Q: How does the starting design sit on its target? The target is a cold shock domain-containing protein from Cryomorphaceae, and the binder is a nanobody (VHH), with residues counted sequentially along each chain.
Target sequence: MSADKELRKGKVKFYIDEKLFGFLNDLETDREIYIPVAGLIDEIRKNDIVSYREVDGTNGPEAIDVKITKL
Starting binder sequence: QVQLVESGGGLVRTGGSLRLSCAASGSTSGLAAFKWYRQAPGLQREWIATILSTGRTFYASSVEGRFTGSRENEETVYLYLNNLEPEDTAVYYCEVYDRRDDRWYWGQGTQVTVSS

Predicted starting complex, target first:
Amino acid sequence: MSADKELRKGKVKFYIDEKLFGFLNDLETDREIYIPVAGLIDEIRKNDIVSYREVDGTNGPEAIDVKITKL
Amino acid sequence: QVQLVESGGGLVRTGGSLRLSCAASGSTSGLAAFKWYRQAPGLQREWIATILSTGRTFYASSVEGRFTGSRENEETVYLYLNNLEPEDTAVYYCEVYDRRDDRWYWGQGTQVTVSS
Repeated sequence: MSADKELRKGKVKFYIDEKLFGFLNDLETDREIYIPVAGLIDEIRKNDIVSYREVDGTNGPEAIDVKITKL
Repeated sequence: QVQLVESGGGLVRTGGSLRLSCAASGSTSGLAAFKWYRQAPGLQREWIATILSTGRTFYASSVEGRFTGSRENEETVYLYLNNLEPEDTAVYYCEVYDRRDDRWYWGQGTQVTVSS
């Protein structure tokens, strides 16, 4: 397991099934983070609270290991 | 611990079909999403499908309409490969996320070879 991956929490801004992507806002920093379909562990919808890890993707930062969680 | 074993690969002619299986064993009560990847010689590993614990599936555009993923139960998924082309030749891997230990587990892969 990579030591450079911090588990963070975010709120799903939107996720568009037919386009295979969405965005979340990080709950601490309010940064907007891209969610590719390959990053999903759970099905997500607008306003879901998720945990995720940020990685460098091809076109900037993106969320992986995106899971439904509680706050 | 979780062990994954892929199976069902083989040699098939262009236009043919195969069914790949991915079976988890061991401590499987926390399993969540399964993913299918493939890697052809000299190329980067390519994500091709995700199968969520609910059975909902997503596909890369390169395989949409030709491949179908399904989930038999918490421990087993399939990938049904139809209308195979030589470009689909690759080692096919599955991986599964285990919520209980926050880890991904990989299988050893199964070879799919599509001849013209």

A: It sits on a mixed patch of the target: greasy at V37, A38, L40 and I41, acidic at D17, D42, E43 and D65, with a lysine at K67. From the binder's CDR1, A33 rests on target I41, and the K35 side chain hydrogen-bonds to the backbone of A38. Framework W47 covers V37 and A38. In CDR2, L52 lies against D42 and E43, R56 forms salt bridges with D17 and E43, and F58 touches V37. In CDR3, Y97 meets I41 and K67, with a hydrogen bond to K67; R99 pairs with D42 and D102 with the target's R53; and W104 covers I41 while hydrogen-bonding to D65. All of this is modelled: the structures and the binding outcomes are computed, not measured, and may be mistaken.

Q: Take R56H first, in CDR2 of the binder. Is this substitution tolerated without loss of affinity?

A: Yes, and predicted affinity even improves, so H56 enters the running best. R56 made salt bridges with target D17 and E43. H56 still touches both acids and hydrogen-bonds to E43, while the binder's T54 gains a hydrogen bond to E43 and F58 gains contact with D17. These added neighbouring contacts may make up for the lost salt bridges.

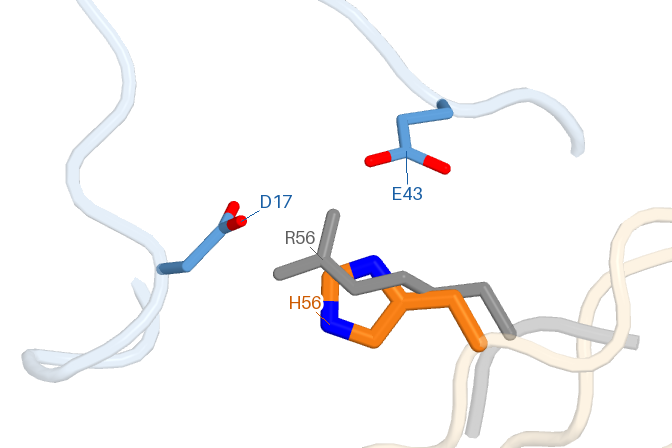
R56H in close-up, with the old side chain in gray, the new one in orange and the target's D17 and E43 in blue. These views use one predicted model apiece and draw its polar contacts as dashes; some don't hold up in repeat predictions, and the text doesn't count them.

Q: Now W104F, in CDR3. Does it compromise recognition of the target?

A: Yes, predicted recognition is severely compromised, and the running best keeps W104. That tryptophan lies on target I41 and hydrogen-bonds to D65. With F104 the model finds no placement it can trust, so there are no new contacts to read. Phenylalanine is still aromatic, but it is smaller and its side chain cannot hydrogen-bond, which probably matters beside D65.

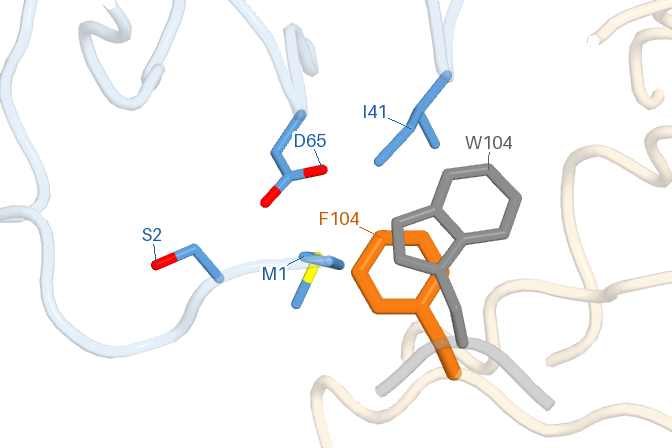
W104F in close-up, with the target's M1, S2, I41 and D65.

Q: The next candidate carries three substitutions, A33V/L52N/Y97D. Is binding to the target preserved?

A: No, it's predicted to be greatly reduced, and the candidate is dropped. In the running best, A33 touches target I41, L52 lies along D42 and E43, and Y97 contacts I41 and K67. None of the three replacements has a dependable position in the model. Together they enlarge one side chain, make a greasy one polar and swap an aromatic ring for an acid. Any of these could do harm, and this candidate cannot say which does.

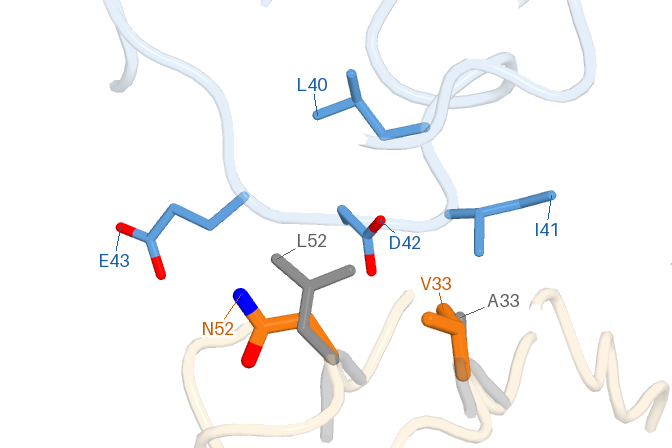
L52N and A33V laid onto the earlier design's pose, near the target's L40, I41, D42 and E43.

Q: What about L52F alone, in CDR2? Is it tolerated without loss of affinity?

A: Yes, and affinity is predicted to improve, so F52 joins H56 in the running best. L52 touched only D42 and E43 of the target. F52 keeps both and also reaches L40 and I41. The likely reason is size: the larger aromatic side chain covers more of the greasy surface beside the acids.

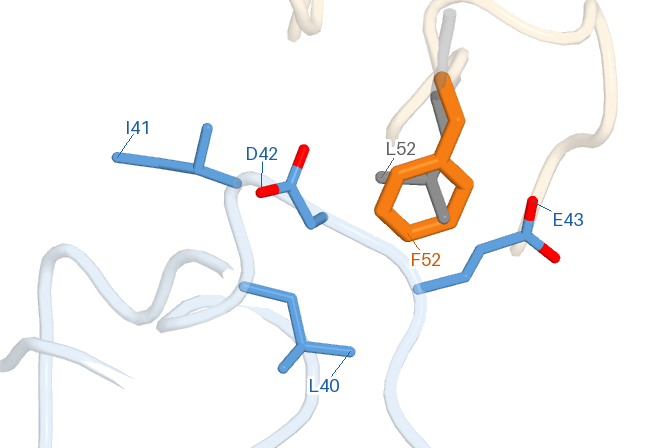
L52F in close-up, with the target's L40, I41, D42 and E43.

Q: Consider F52L/H56N/D98S, which returns leucine to position 52 and adds two other substitutions. Does it compromise recognition?

A: Yes, the predicted loss of recognition is large, and the running best stands. L52 gives up target L40 and I41, keeping D42 and E43. N56 holds the hydrogen bond to E43 but no longer rests against it, and the binder's F58 loses L40. Position 98 has no steady target contact before or after. The shrunken contact area fits the result, but the three substitutions cannot be separated here.

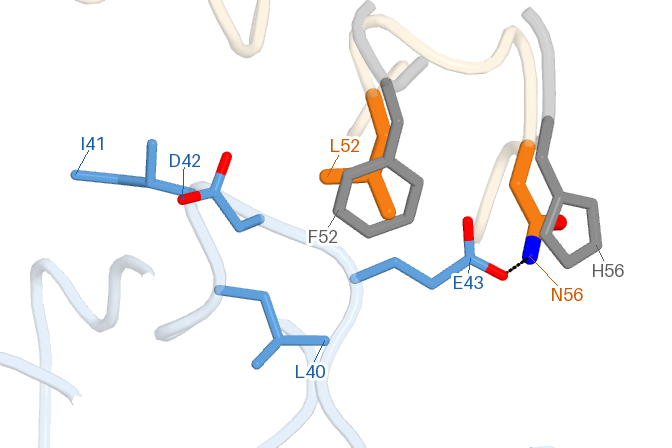
F52L and H56N in close-up, with the target's L40, I41, D42 and E43.

Q: Is binding preserved in the F52K/Y59G/R99H variant, which changes two CDR2 positions and one in CDR3?

A: No, it's predicted to be much reduced, and nothing is carried forward. F52 spans target L40 to E43, Y59 only grazes L20, and R99 forms a salt bridge with D42. No reliable placement emerges for the replacements. K52 would bring a positive charge towards the acids but gives up the aromatic surface, and H99 gives up arginine's firm positive charge. Either could contribute, and the blame stays shared.

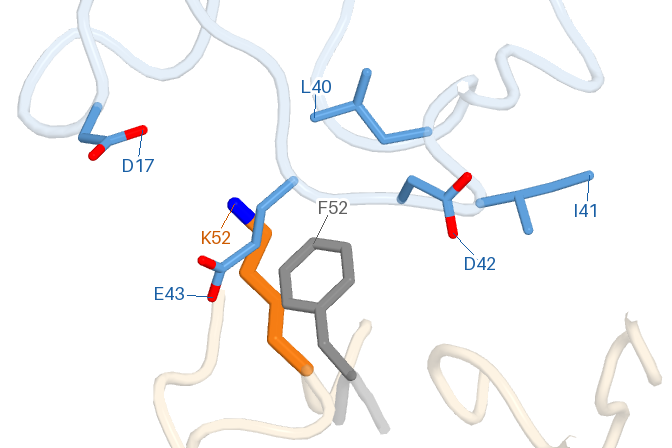
F52K in close-up, with the target's D17, L40, I41, D42 and E43.

Q: A33L/F52I/H56N puts larger, smaller and polar replacements side by side. Is the combination tolerated without loss of affinity?

A: No, a large loss of affinity is predicted, and the running best is unchanged. A33 rests on target I41, F52 spans L40 to E43, and H56 both touches and hydrogen-bonds to E43. The model gives no trustworthy position for L33, I52 or N56. Losing the ring at 52 is one plausible cause, but the trial does not isolate it.

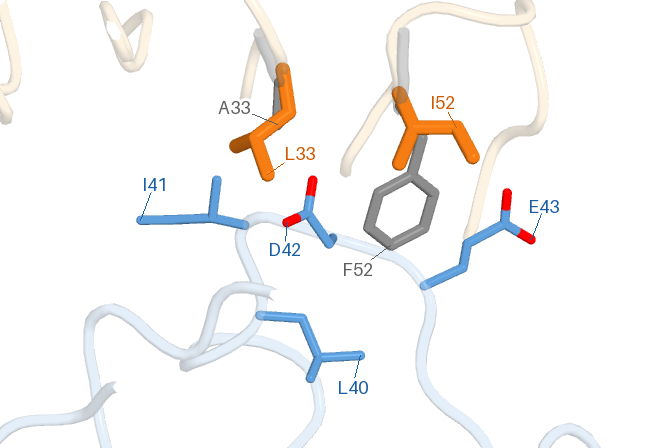
F52I and A33L laid onto the earlier design's pose, near the target's L40, I41, D42 and E43.

Q: Does A33P/D98S/R100D, with one substitution in CDR1 and two in CDR3, compromise recognition of the target?

A: No, predicted recognition improves, and all three substitutions enter the running best. The contacts do not explain why. P33 touches target I41 just as A33 did, and positions 98 and 100 have no steady target contact before or after. Some contacts even disappear: F52 loses I41, and F58 loses V37 and L40. Which substitution helps remains unknown.

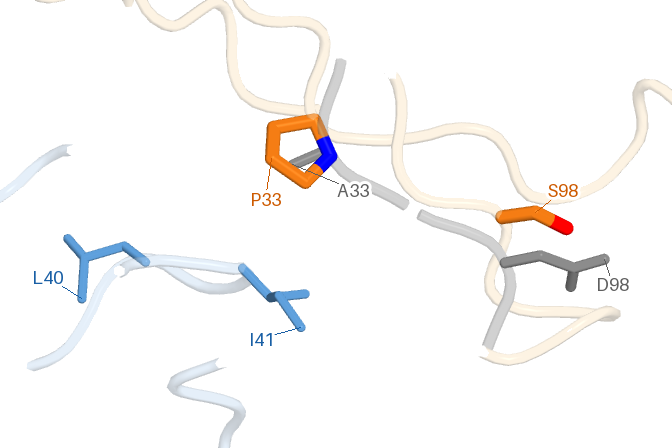
A33P and D98S in close-up, with the target's L40 and I41.

Q: Next to that proline is A32. Is binding preserved in the A32G variant?

A: Yes, essentially preserved by prediction, though with no gain, so the running best keeps A32. The alanine only brushes target I41, and G32 has no steady contact at all. Losing so slight a touch would be expected to cost little.

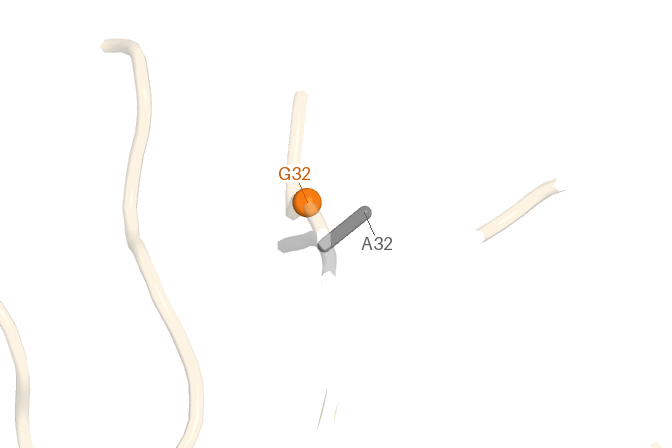
A32G in close-up, where no target residue is close enough to be drawn.

Q: Is Y97R tolerated in CDR3 without loss of affinity?

A: No, affinity is predicted to fall sharply, and Y97 stays. In the running best, this tyrosine lies on target I41 and hydrogen-bonds to K67. R97 gets no placement worth trusting. Arginine is long and polar but lacks the aromatic ring that covers I41, and that loss is the likeliest reason.

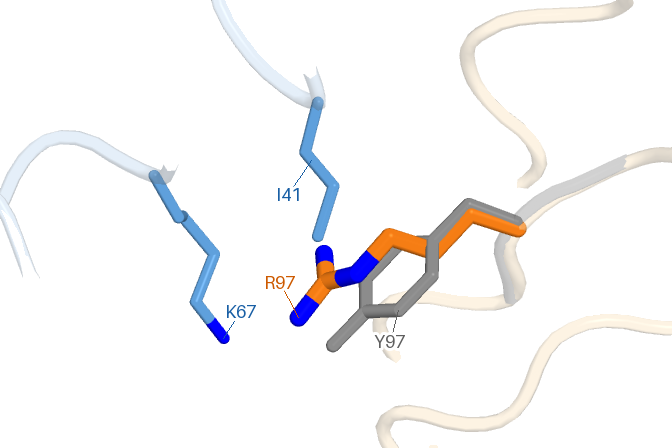
Y97R laid onto the earlier design's pose, near the target's I41 and K67.

Q: K35R/Y59T/Y97V touches all three CDRs. Does it compromise recognition?

A: Yes, badly, according to the prediction, and the candidate is set aside. The K35 side chain hydrogen-bonds to the backbone of target A38 and L40, Y59 grazes L20, and Y97 serves I41 and K67. The model cannot position the replacements with confidence. V97 has neither an aromatic ring nor a hydrogen-bonding side chain, which may weigh heavily, but the effects of R35 and T59 cannot be told apart from it.

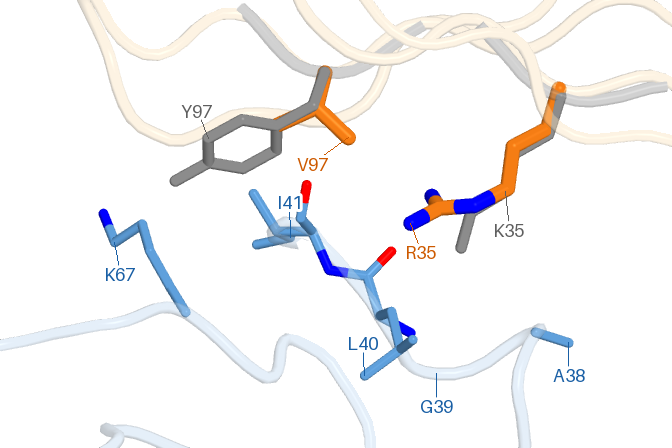
K35R and Y97V laid onto the earlier design's pose, near the target's A38, G39, L40, I41 and K67.

Q: Back to CDR1: is binding preserved in the P33L variant?

A: No, it's predicted to be reduced, though less drastically than in the Y97R candidate, and P33 remains. Both the proline and the leucine rest on target I41, so the contacts leave the drop unexplained. Greasy contact with I41 is evidently not all that counts at this position.

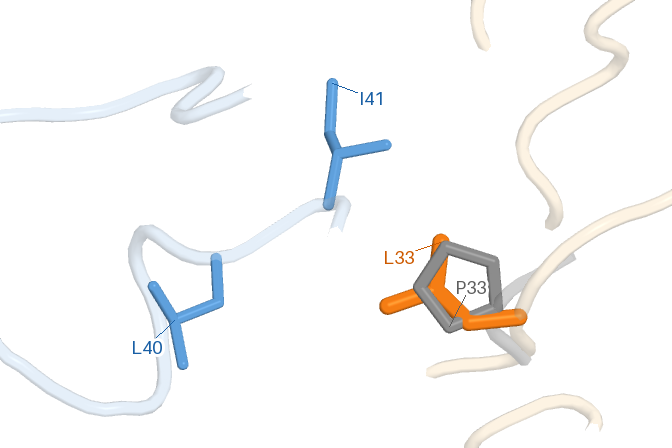
P33L in close-up, with the target's L40 and I41.

Q: F52L now comes alone. Is it tolerated without loss of affinity?

A: No, a large loss is predicted, and F52 is kept. F52 touches target L40, D42 and E43, whereas L52 keeps only E43. F58 regains V37 and Y97 adds contact with K67, yet these do not rescue the candidate. Here the substitution is isolated, so the loss belongs to it, and the smaller, non-aromatic side chain is the probable cause.

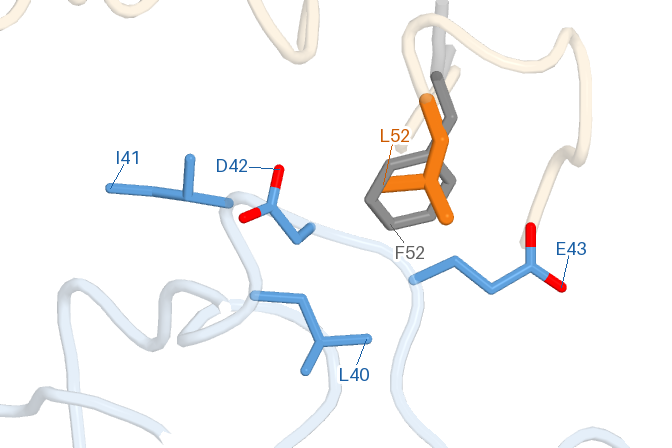
F52L in close-up, with the target's L40, I41, D42 and E43.

Q: Does Y59W, at the edge of CDR2, compromise recognition of the target?

A: No, recognition is predicted to be unaffected, and the running best keeps Y59. Tyrosine and tryptophan alike only graze target L20. F58 picks up contacts with Y15 and V37, without a predicted benefit. Swapping one large aromatic for another probably changes little where contact is this light.

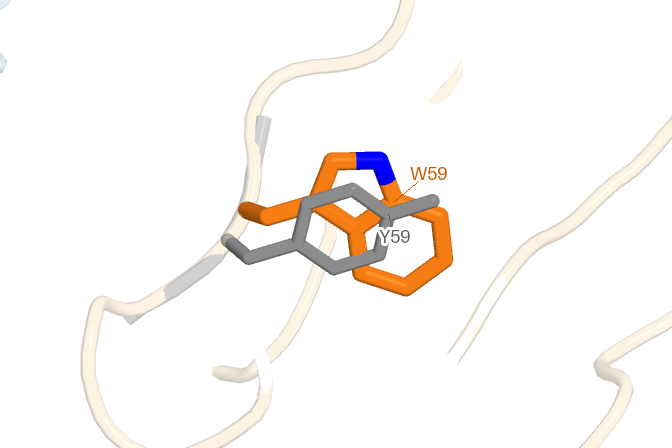
Y59W in close-up, where no target residue is close enough to be drawn.

Q: Is binding preserved when P33 becomes an acid, in the P33D variant?

A: No, it's predicted to be reduced, and P33 stays. The binder also settles in a different pose. P33 touched target I41; D33 instead lies against E43, with its backbone hydrogen-bonding to that residue. Its negative side chain sits near the like charges of D42 and E43, and that repulsion is a reasonable explanation.

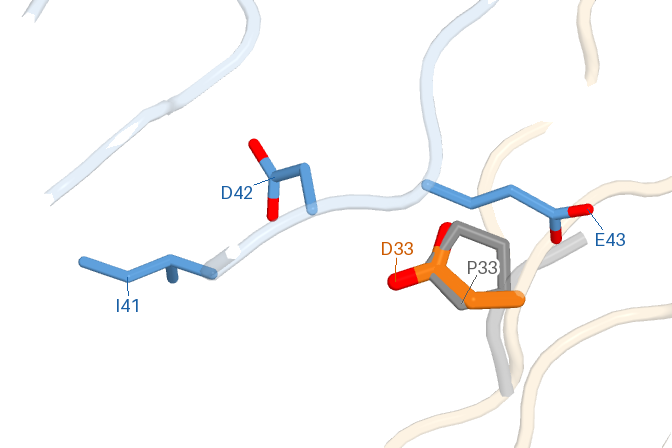
P33D in close-up, with the old binder laid onto the new pose, near the target's I41, D42 and E43.

Q: Y97Q keeps a polar side chain but removes the ring. Is it tolerated without loss of affinity?

A: No, predicted affinity drops steeply, and the running best retains Y97. The tyrosine's contact with target I41 and its hydrogen bond to K67 have no dependable counterpart in the model of Q97. Glutamine can still hydrogen-bond, so the missing aromatic surface again looks like the main problem.

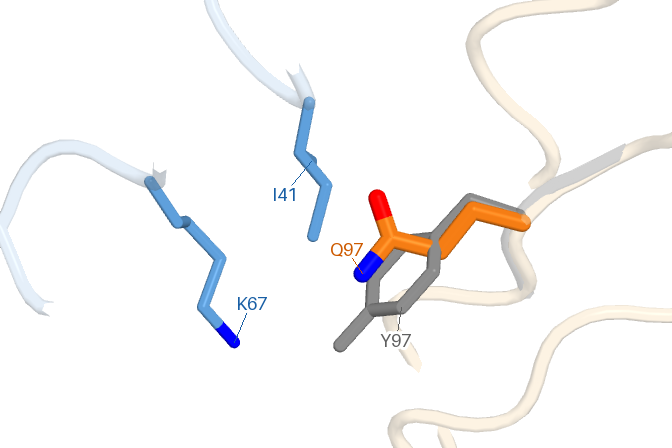
Y97Q laid onto the earlier design's pose, near the target's I41 and K67.

Q: Does F52L/T54N/W104F, spread over CDR2 and CDR3, compromise recognition?

A: Yes, a severe loss is predicted, and the running best stands. F52 covers target L40, D42 and E43, T54 hydrogen-bonds to E43, and W104 serves I41 and D65. The candidate has no credible placement. F52L and W104F were each predicted to be very damaging alone, so the result is unsurprising, but it says nothing separate about T54N.

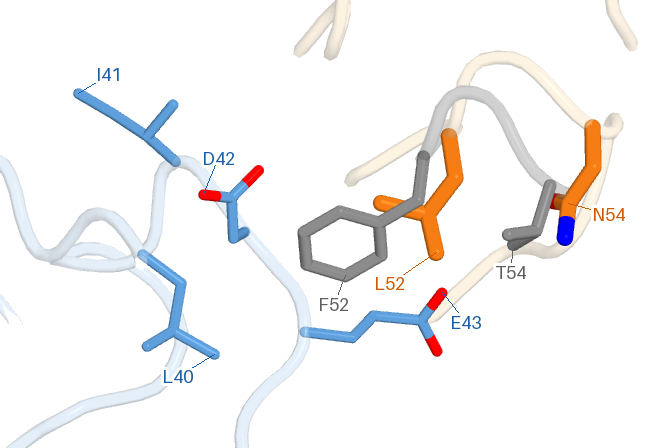
F52L and T54N laid onto the earlier design's pose, near the target's L40, I41, D42 and E43.

Q: Is binding preserved in the T50I variant, also in CDR2?

A: Preserved and improved, by prediction, and I50 enters the running best. T50 had no steady target contact, while I50 lightly touches V37 and L40. A greasy side chain probably suits these greasy neighbours better than threonine, though the contact is slight.

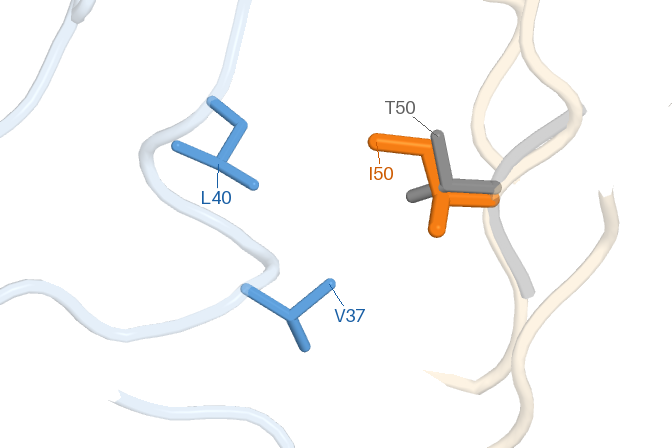
T50I in close-up, with the target's V37 and L40.

Q: Which design is the overall best, and how does it compare with the start?

A: It is the running best with T50I added, carrying T50I, L52F, R56H, A33P, D98S and R100D. Its binding is predicted to be far better than the starting design's, and its modelled interface is confident.
Final binder sequence: QVQLVESGGGLVRTGGSLRLSCAASGSTSGLAPFKWYRQAPGLQREWIAIIFSTGHTFYASSVEGRFTGSRENEETVYLYLNNLEPEDTAVYYCEVYSRDDDRWYWGQGTQVTVSS

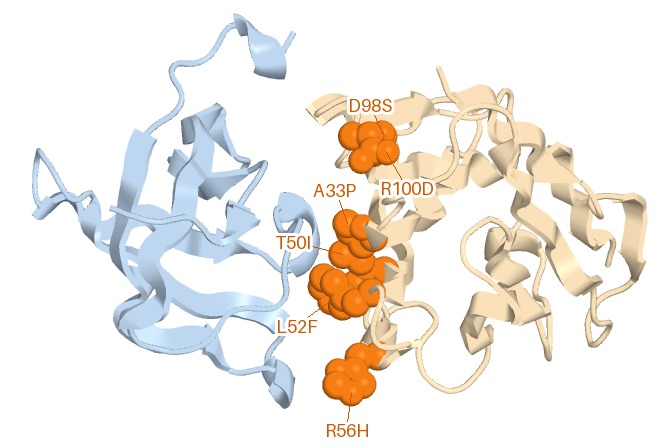
The whole final complex, with the target in pale blue, the binder in pale orange and the side chains that differ from the start as orange spheres.

Q: What, then, does this target want from a binder?

A: The predictions favor large aromatics over the greasy patch and its acidic rim. Position 52 wants phenylalanine, against target L40, D42 and E43; leucine is markedly worse, and asparagine, lysine and isoleucine appear only in failed combinations. Position 97 wants tyrosine, for I41 and K67; arginine and glutamine each fail alone. Position 104 wants tryptophan, for I41 and D65; even phenylalanine falls short.

Around these, histidine at 56 is favored over arginine for meeting E43, and isoleucine at 50 over threonine beside V37 and L40. At 33, proline is favored over leucine or aspartate, though its advantage over alanine is unproven because it arrived with two other substitutions. K35, T54 and R99 make polar or charged contacts worth keeping, but their replacements were never tested alone. Positions 32 and 59 are more forgiving, at least to A32G and Y59W.

What to avoid is trimming or removing the aromatics at 52, 97 and 104, or placing an acid at 33, close to D42 and E43.